Biochemist: What surface does the binder cover? Our target is an FHA domain-containing protein from Eggerthellaceae, and the binder is a 67-residue minibinder.

Target: MTTKCPVCDSEIQDGIESCPTCGFRLSGSTQQFKPVQIENAPAAPAAAIPEVATKTACIVVLSGITKGSKYELGRGPEPTTIGRDPKRNIFLNDMTVSRAHASIMFEQGEWIIRDEGSFNGVWVNNKSVETKVLQNNDIIQLGNFLLEFHCYVK

Starting design: QSIMEMHLAADARRAIRKLRRARTLDELEEMLELLVYKIEEVEGNPRFNRKFYRIYERAKAKARRLQ

This is the structural model for those sequences.
Amino acid sequence: MTTKCPVCDSEIQDGIESCPTCGFRLSGSTQQFKPVQIENAPAAPAAAIPEVATKTACIVVLSGITKGSKYELGRGPEPTTIGRDPKRNIFLNDMTVSRAHASIMFEQGEWIIRDEGSFNGVWVNNKSVETKVLQNNDIIQLGNFLLEFHCYVK
Amino acid sequence: QSIMEMHLAADARRAIRKLRRARTLDELEEMLELLVYKIEEVEGNPRFNRKFYRIYERAKAKARRLQ
Repeated sequence: MTTKCPVCDSEIQDGIESCPTCGFRLSGSTQQFKPVQIENAPAAPAAAIPEVATKTACIVVLSGITKGSKYELGRGPEPTTIGRDPKRNIFLNDMTVSRAHASIMFEQGEWIIRDEGSFNGVWVNNKSVETKVLQNNDIIQLGNFLLEFHCYVK
Repeated sequence: QSIMEMHLAADARRAIRKLRRARTLDELEEMLELLVYKIEEVEGNPRFNRKFYRIYERAKAKARRLQ
């Protein structure tokens, strides 16, 4: 049985350290990822109505000893801080994570992740970013941790 | 060049920028800790292992100048 890469959905073999198709680093985290299926609602018809109602978001940890942990993201005024410093809102205790690694801020109706000068970078969907507007199901890698961004409209 | 080496090149560039911007011993000490792990992670790639080792030595020298 083969595992699928969480970024490019290619088949990957057990035990490899990086996806051979897209280069996503698997870093000895879980050997197998399954899509998180919280809700199986069909796609709504494409009525592109701008909305400012209740937009909520969370981060789900996909790997490591805190796998399955879920963090709801605030809408401000303070960013959600992520790092190896235990005072961070999302505390990732691993030597591959910087003490002040990343932050996520709600700006102009969108969730934006920022690299806070980390050593190993902020990677979203296998691309190194300084900032990125997060989209539902984005995969974030911070050192050895894999995180998934989920957002909902209530 | 492999996709893995492209990612390692990005990691090296980020490390060099971080080294240039570091102003305190605390920043350099954290950087040295993370560099040790990176050097071990890439010991199977002599080119990048040497590159990160050179960055490590530069970070050590800068830390000594800050005392």

Structural biologist: It covers mostly loops. The binder's first two helices lie across a patch where the target's Phe119 and Trp123 offer aromatic surface, and its Arg84, Arg99 and Glu130 offer charges. However plausible they seem, all the structures and binding effects here are computed, not measured.

Biochemist: What is the expected affinity change for K18P?

Structural biologist: A large decrease. Lys18, in the binder's first helix, hydrogen-bonds to the backbone of the target's Gly117 and rests against Phe119. With proline, no reliable complex is predicted. Proline cannot donate that bond and probably distorts the helix too.

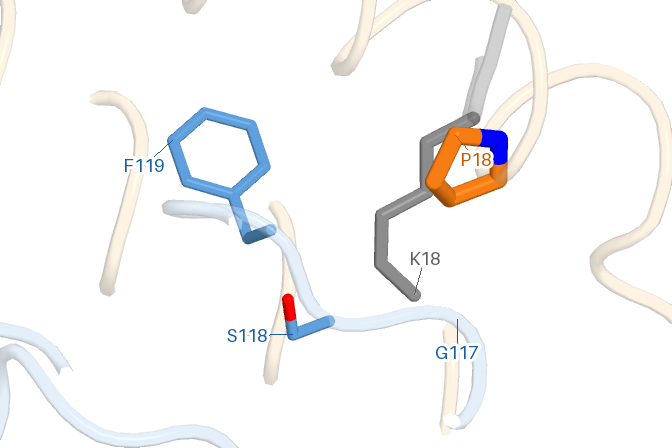
K18P near the target's Gly117, Ser118 and Phe119, with the old side chain gray, the new one orange and target residues blue. These views use one predicted model apiece and draw its polar contacts as dashes; the text goes by what most predictions agree on, which may be fewer bonds.

Biochemist: Is binding lost with N45Y?

Structural biologist: No, it's predicted to improve. Neither asparagine nor tyrosine at this binder loop position touches the target consistently, so the contacts don't explain the gain. This mutant becomes the best design so far, and we carry Tyr45 forward.

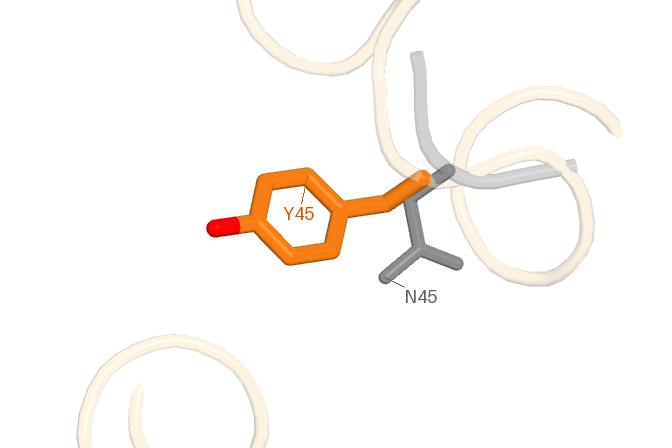
N45Y, with no target residue close enough to draw.

Biochemist: Good or bad for binding: E30K?

Structural biologist: Very bad, by prediction. Glu30, in the binder's second helix, forms salt bridges with the target's Arg84 and Arg99, lies against Ser98 and hydrogen-bonds to the Arg99 backbone. The lysine mutant finds no convincing placement, presumably because a positive charge now faces arginines.

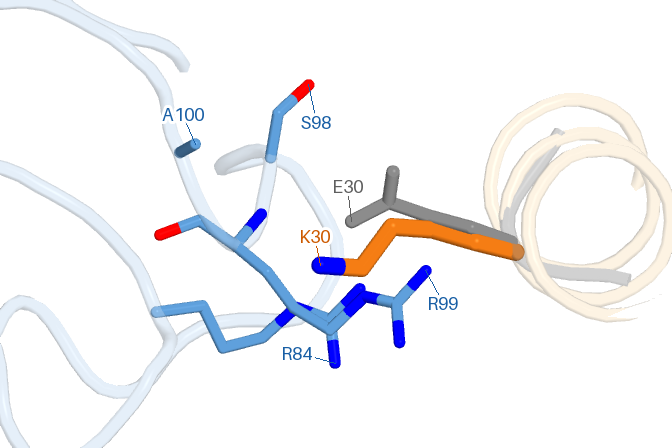
E30K laid onto the earlier pose, beside the target's Arg84, Ser98 and Arg99.

Biochemist: If the A15V mutant were built, would it beat the best design so far?

Structural biologist: Probably not; it's predicted to fall short. Valine, like alanine, touches the target's Phe119 from the first helix. But the binder's Lys18 and Met31 lose that ring, and its Lys38 loses a hydrogen bond to the target's Asn120. New contacts, including a salt bridge from the binder's Asp11 to the target's Arg25, apparently don't compensate. The branched side chain may crowd its neighbours off the ring.

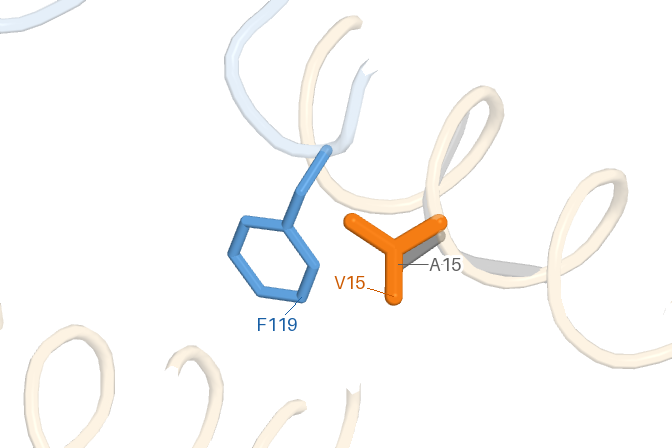
A15V by the target's Phe119, with the old binder laid onto the new pose.

Biochemist: How is affinity expected to change with L34W?

Structural biologist: It should fall steeply. The binder's Leu34 sits on the second helix against the target's Thr96 and Phe119. Tryptophan leaves no trustworthy model of the complex, suggesting that its rigid double ring is too big for the space.

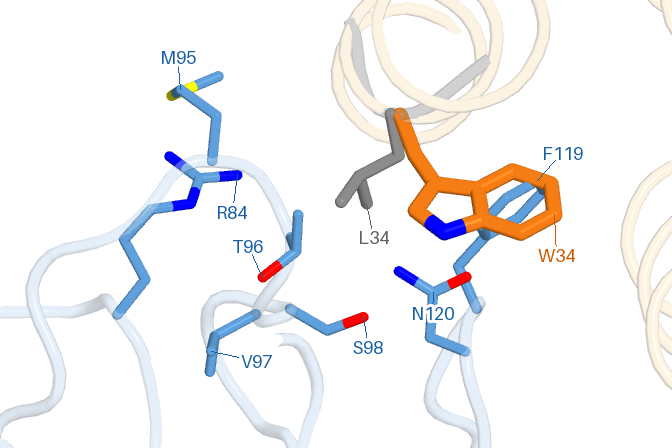
L34W laid onto the earlier pose, among target residues including Thr96, Ser98 and Phe119.

Biochemist: Do we lose binding with L35F?

Structural biologist: Yes, predicted binding declines sharply. The binder's neighbouring Leu35 also leans on the target's Phe119, and the mutant has no dependable docked arrangement. Aromatic rings can pair well, but there may be too little room here.

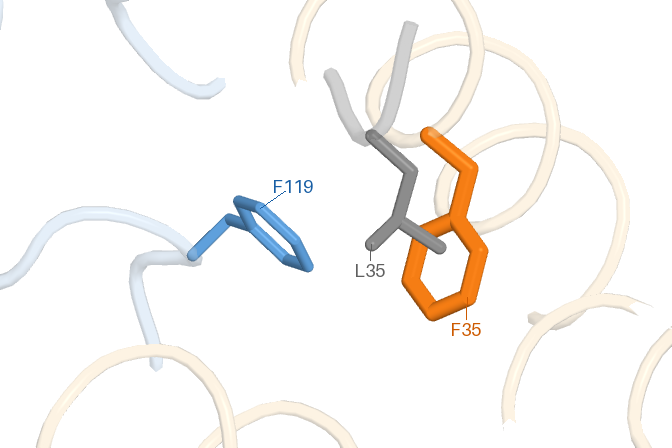
L35F beside the target's Phe119.

Biochemist: Is E30L good or bad for binding?

Structural biologist: Very bad in the prediction, again without a credible complex. Leucine can make neither the salt bridges to the target's Arg84 and Arg99 nor the hydrogen bond. Since a neutral replacement also fares poorly, losing the carboxylate seems enough, even without repulsion.

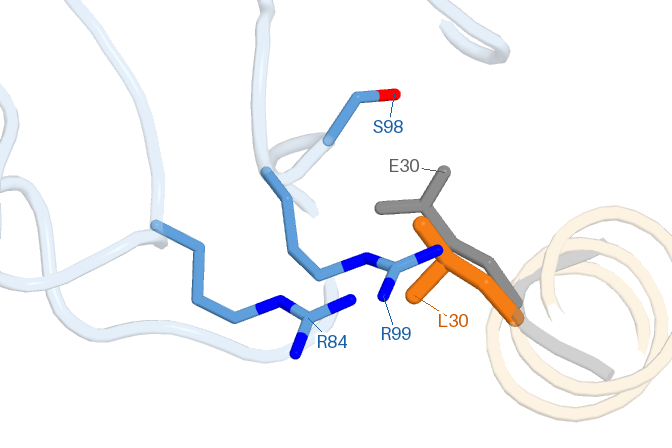
E30L laid onto the earlier pose, near the target's Arg84, Ser98 and Arg99.

Biochemist: Would a D26W mutant outdo the best design so far?

Structural biologist: Probably not; it's expected to fall far short. Asp26, early in the binder's second helix, makes a salt bridge with the target's Arg99, whereas tryptophan only grazes that residue. The binder's Lys38 also loses its bond to Asn120. A large ring seems a poor substitute for the charge.

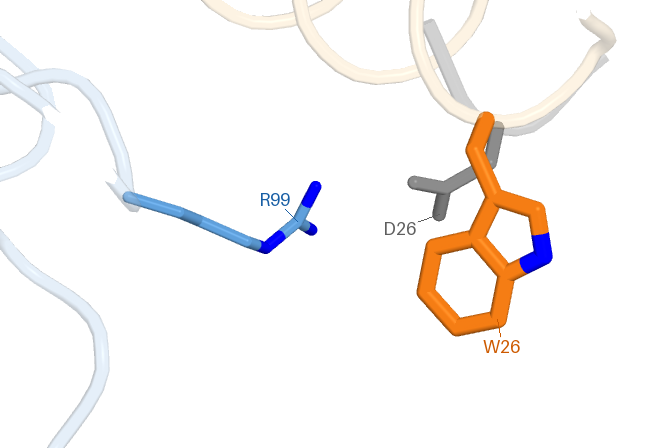
D26W next to the target's Arg99.

Biochemist: What affinity change is expected from D11A?

Structural biologist: A large decrease, with no reliable placement on the target. Yet Asp11, in the binder's first helix, only brushes the target's Asn120 and Trp123. Such light contacts don't account for so large an effect.

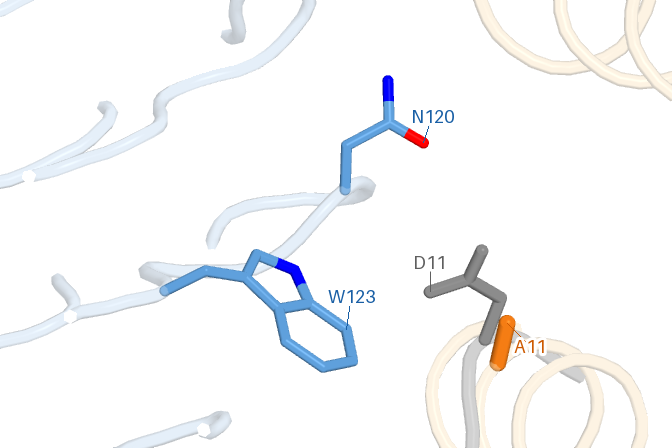
D11A laid onto the earlier pose, near the target's Asn120 and Trp123.

Biochemist: Is binding lost with M31N?

Structural biologist: Yes, it drops heavily in the prediction, and no convincing complex emerges. Met31, on the binder's second helix, helps cover the target's Phe119. Asparagine is shorter and polar, so it probably makes a poor partner for that nonpolar ring.

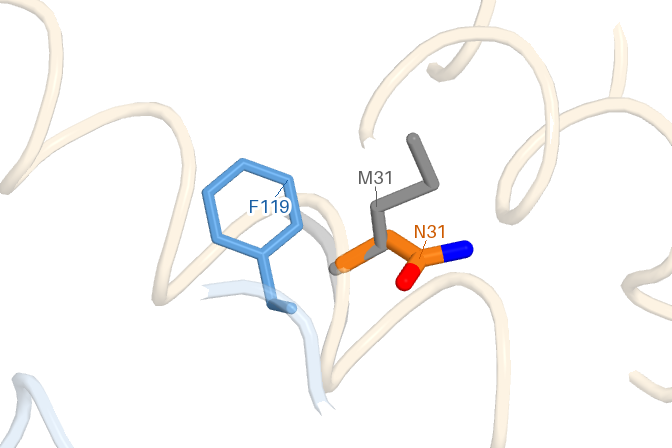
M31N laid onto the earlier pose, by the target's Phe119.

Biochemist: Good or bad for binding: L34M?

Structural biologist: Good, according to the prediction. Methionine keeps leucine's contacts with the target's Thr96 and Phe119 and also reaches Val97 and Ser98, although the binder's Ala15 loses touch with Phe119. A slender, flexible chain can probably follow this loop where tryptophan cannot. The best design so far now carries Met34 along with Tyr45.

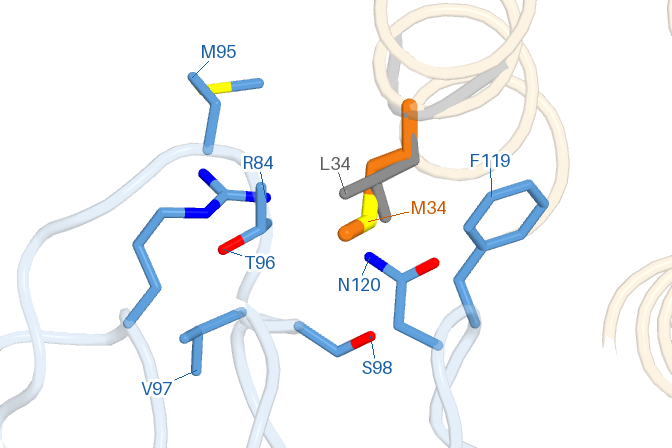
L34M with the old binder laid onto the new pose, among target residues including Thr96, Val97, Ser98 and Phe119.

Biochemist: Assuming D11L were built, would it beat that design?

Structural biologist: Probably not; its predicted binding is weaker. The binder's Asp11 lightly touches the target's Arg25, Asn120 and Trp123, while leucine just skims Trp123, and the binder shifts. Its Arg14 trades a bond to the Asn120 backbone for interactions with Asp115 and Ser118, its Arg17 loses the salt bridge to Glu130, and its Ala10 leaves Trp123. Given the alanine result too, aspartate may help position the first helix.

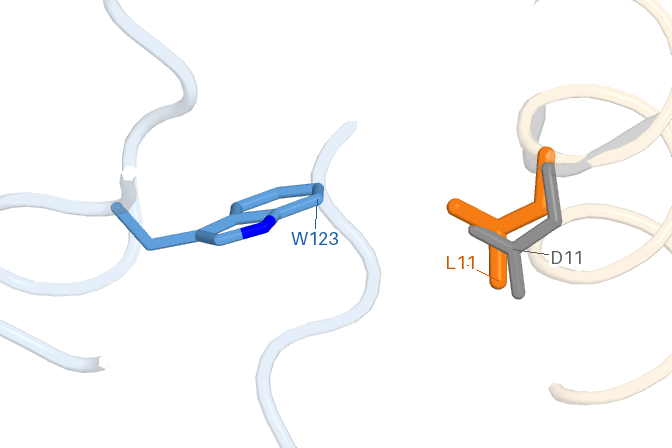
D11L near the target's Trp123, with the old binder laid onto the new pose.

Biochemist: What is the expected affinity change for E43R?

Structural biologist: None to speak of. Neither side chain at this binder loop position makes lasting contact with the target, which is probably why reversing the charge is tolerated. We keep Glu43.

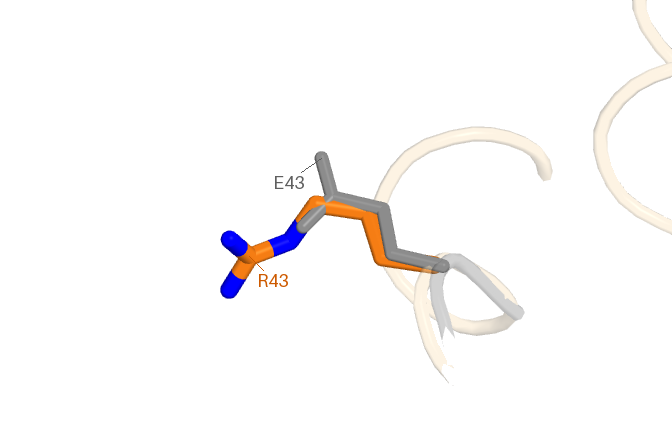
E43R, with no target residue near enough to show.

Biochemist: Does M6R cost us binding?

Structural biologist: No, predicted binding is preserved. Neither methionine nor arginine at this first-helix position engages the target steadily. A salt bridge between the binder's Glu41 and the target's Arg25 disappears, at no evident cost. With nothing gained, Met6 stays.

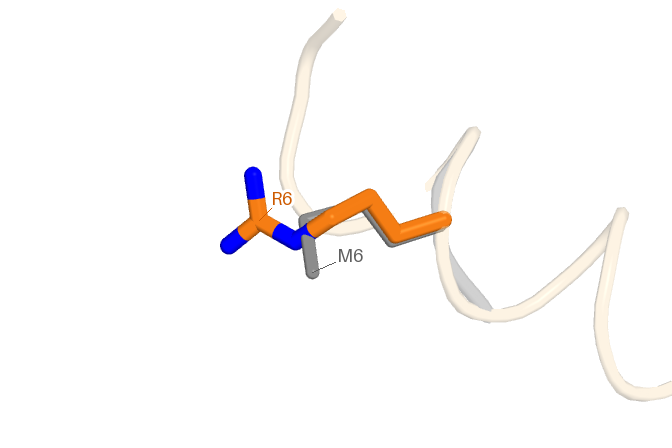
M6R with the old binder laid onto the new pose and no target residue close enough to draw.

Biochemist: Is D26K good or bad for binding?

Structural biologist: Bad, as modelled. The salt bridge to the target's Arg99 goes, and lysine finds no steady partner. Elsewhere, the binder's Ala15 regains Phe119 and its Glu41 loses Arg25. As with tryptophan, the missing negative charge is the likely cause.

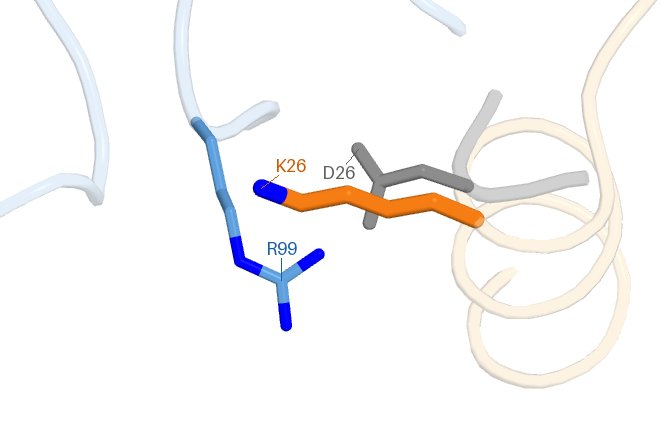
D26K beside the target's Arg99.

Biochemist: Would E41M, if built, bind better than the best design so far?

Structural biologist: Probably not; it's predicted to trail. Glu41, late in the binder's second helix, pairs with the target's Arg25, while methionine holds no stable contact. The binder shifts, and its Ala15 meets Phe119 again. Since M6R loses the same salt bridge harmlessly, that loss may not be the whole explanation.

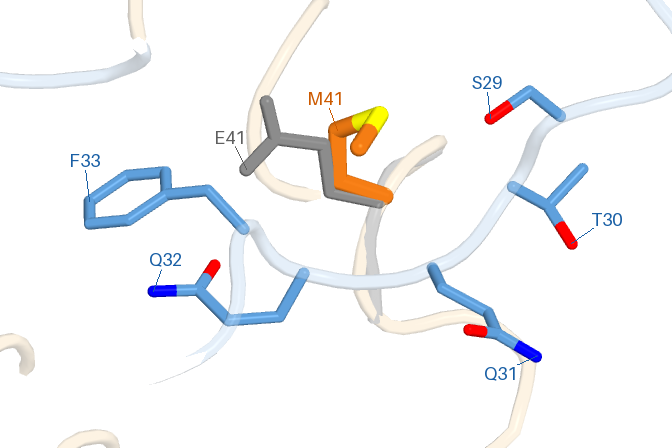
E41M with the old binder laid onto the new pose, near the target's Ser29 through Phe33.

Biochemist: And the expected affinity change for L35F, now with Met34 alongside?

Structural biologist: A decrease. This time phenylalanine does sit against the target's Phe119, as leucine does. The binder's Asp11 gains a salt bridge to Arg25, but its Ala10 loses Trp123 and its Lys38 loses the bond to Asn120. The extra bulk seems to disturb the fit in either background, so Leu35 stays.

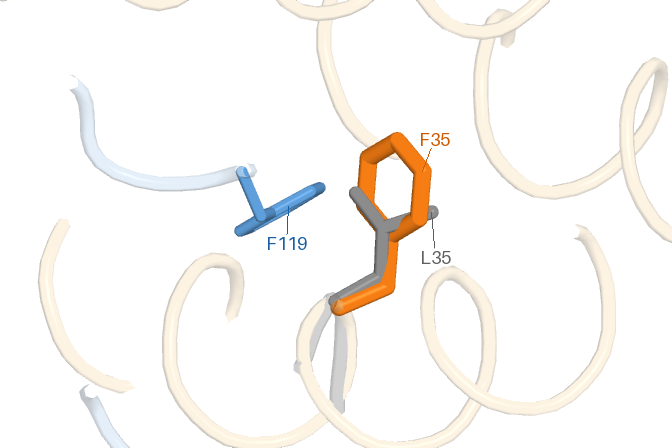
L35F against the target's Phe119.

Biochemist: Which design is best overall?

Structural biologist: The one combining N45Y and L34M. It is predicted to bind far better than the start, with a confidently modelled interface.

Final design: QSIMEMHLAADARRAIRKLRRARTLDELEEMLEMLVYKIEEVEGYPRFNRKFYRIYERAKAKARRLQ

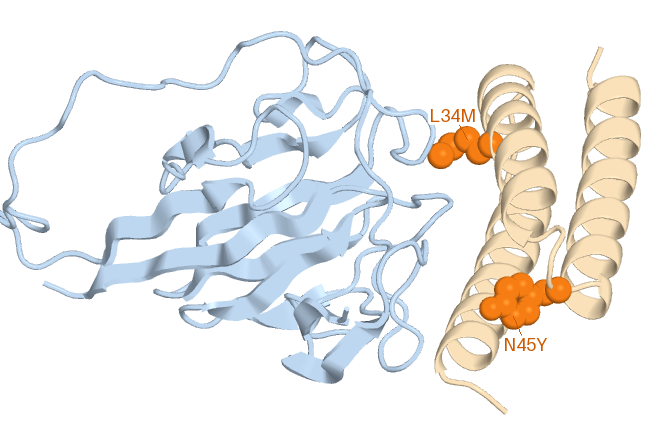
The final complex, with the target pale blue, the binder pale orange and the side chains that differ from the start as orange spheres.

Biochemist: So what does this target want from a binder?

Structural biologist: The predictions favor a snug wrap around the target's Phe119, made by the binder's Met31, Met34 and Leu35 and the long chains of Lys18 and Lys38. Position 34 does best with flexible methionine, which also follows the target's Thr96 to Ser98. They favor acidic side chains at binder positions 26 and 30, facing Arg99 and Arg84. Asp11, Glu41 and the loop's Tyr45 are preferred too, for less clear reasons. The binder's Arg14 on Asn120, Arg17 on Glu130, and His7 and Ala10 on Trp123 also contribute contacts, though no mutation tests them directly.

The predictions argue against proline at binder position 18, extra bulk at 15, aromatic rings at 34 or 35, a short polar residue at 31, and neutral or positive replacements for the acids that face the target's arginines.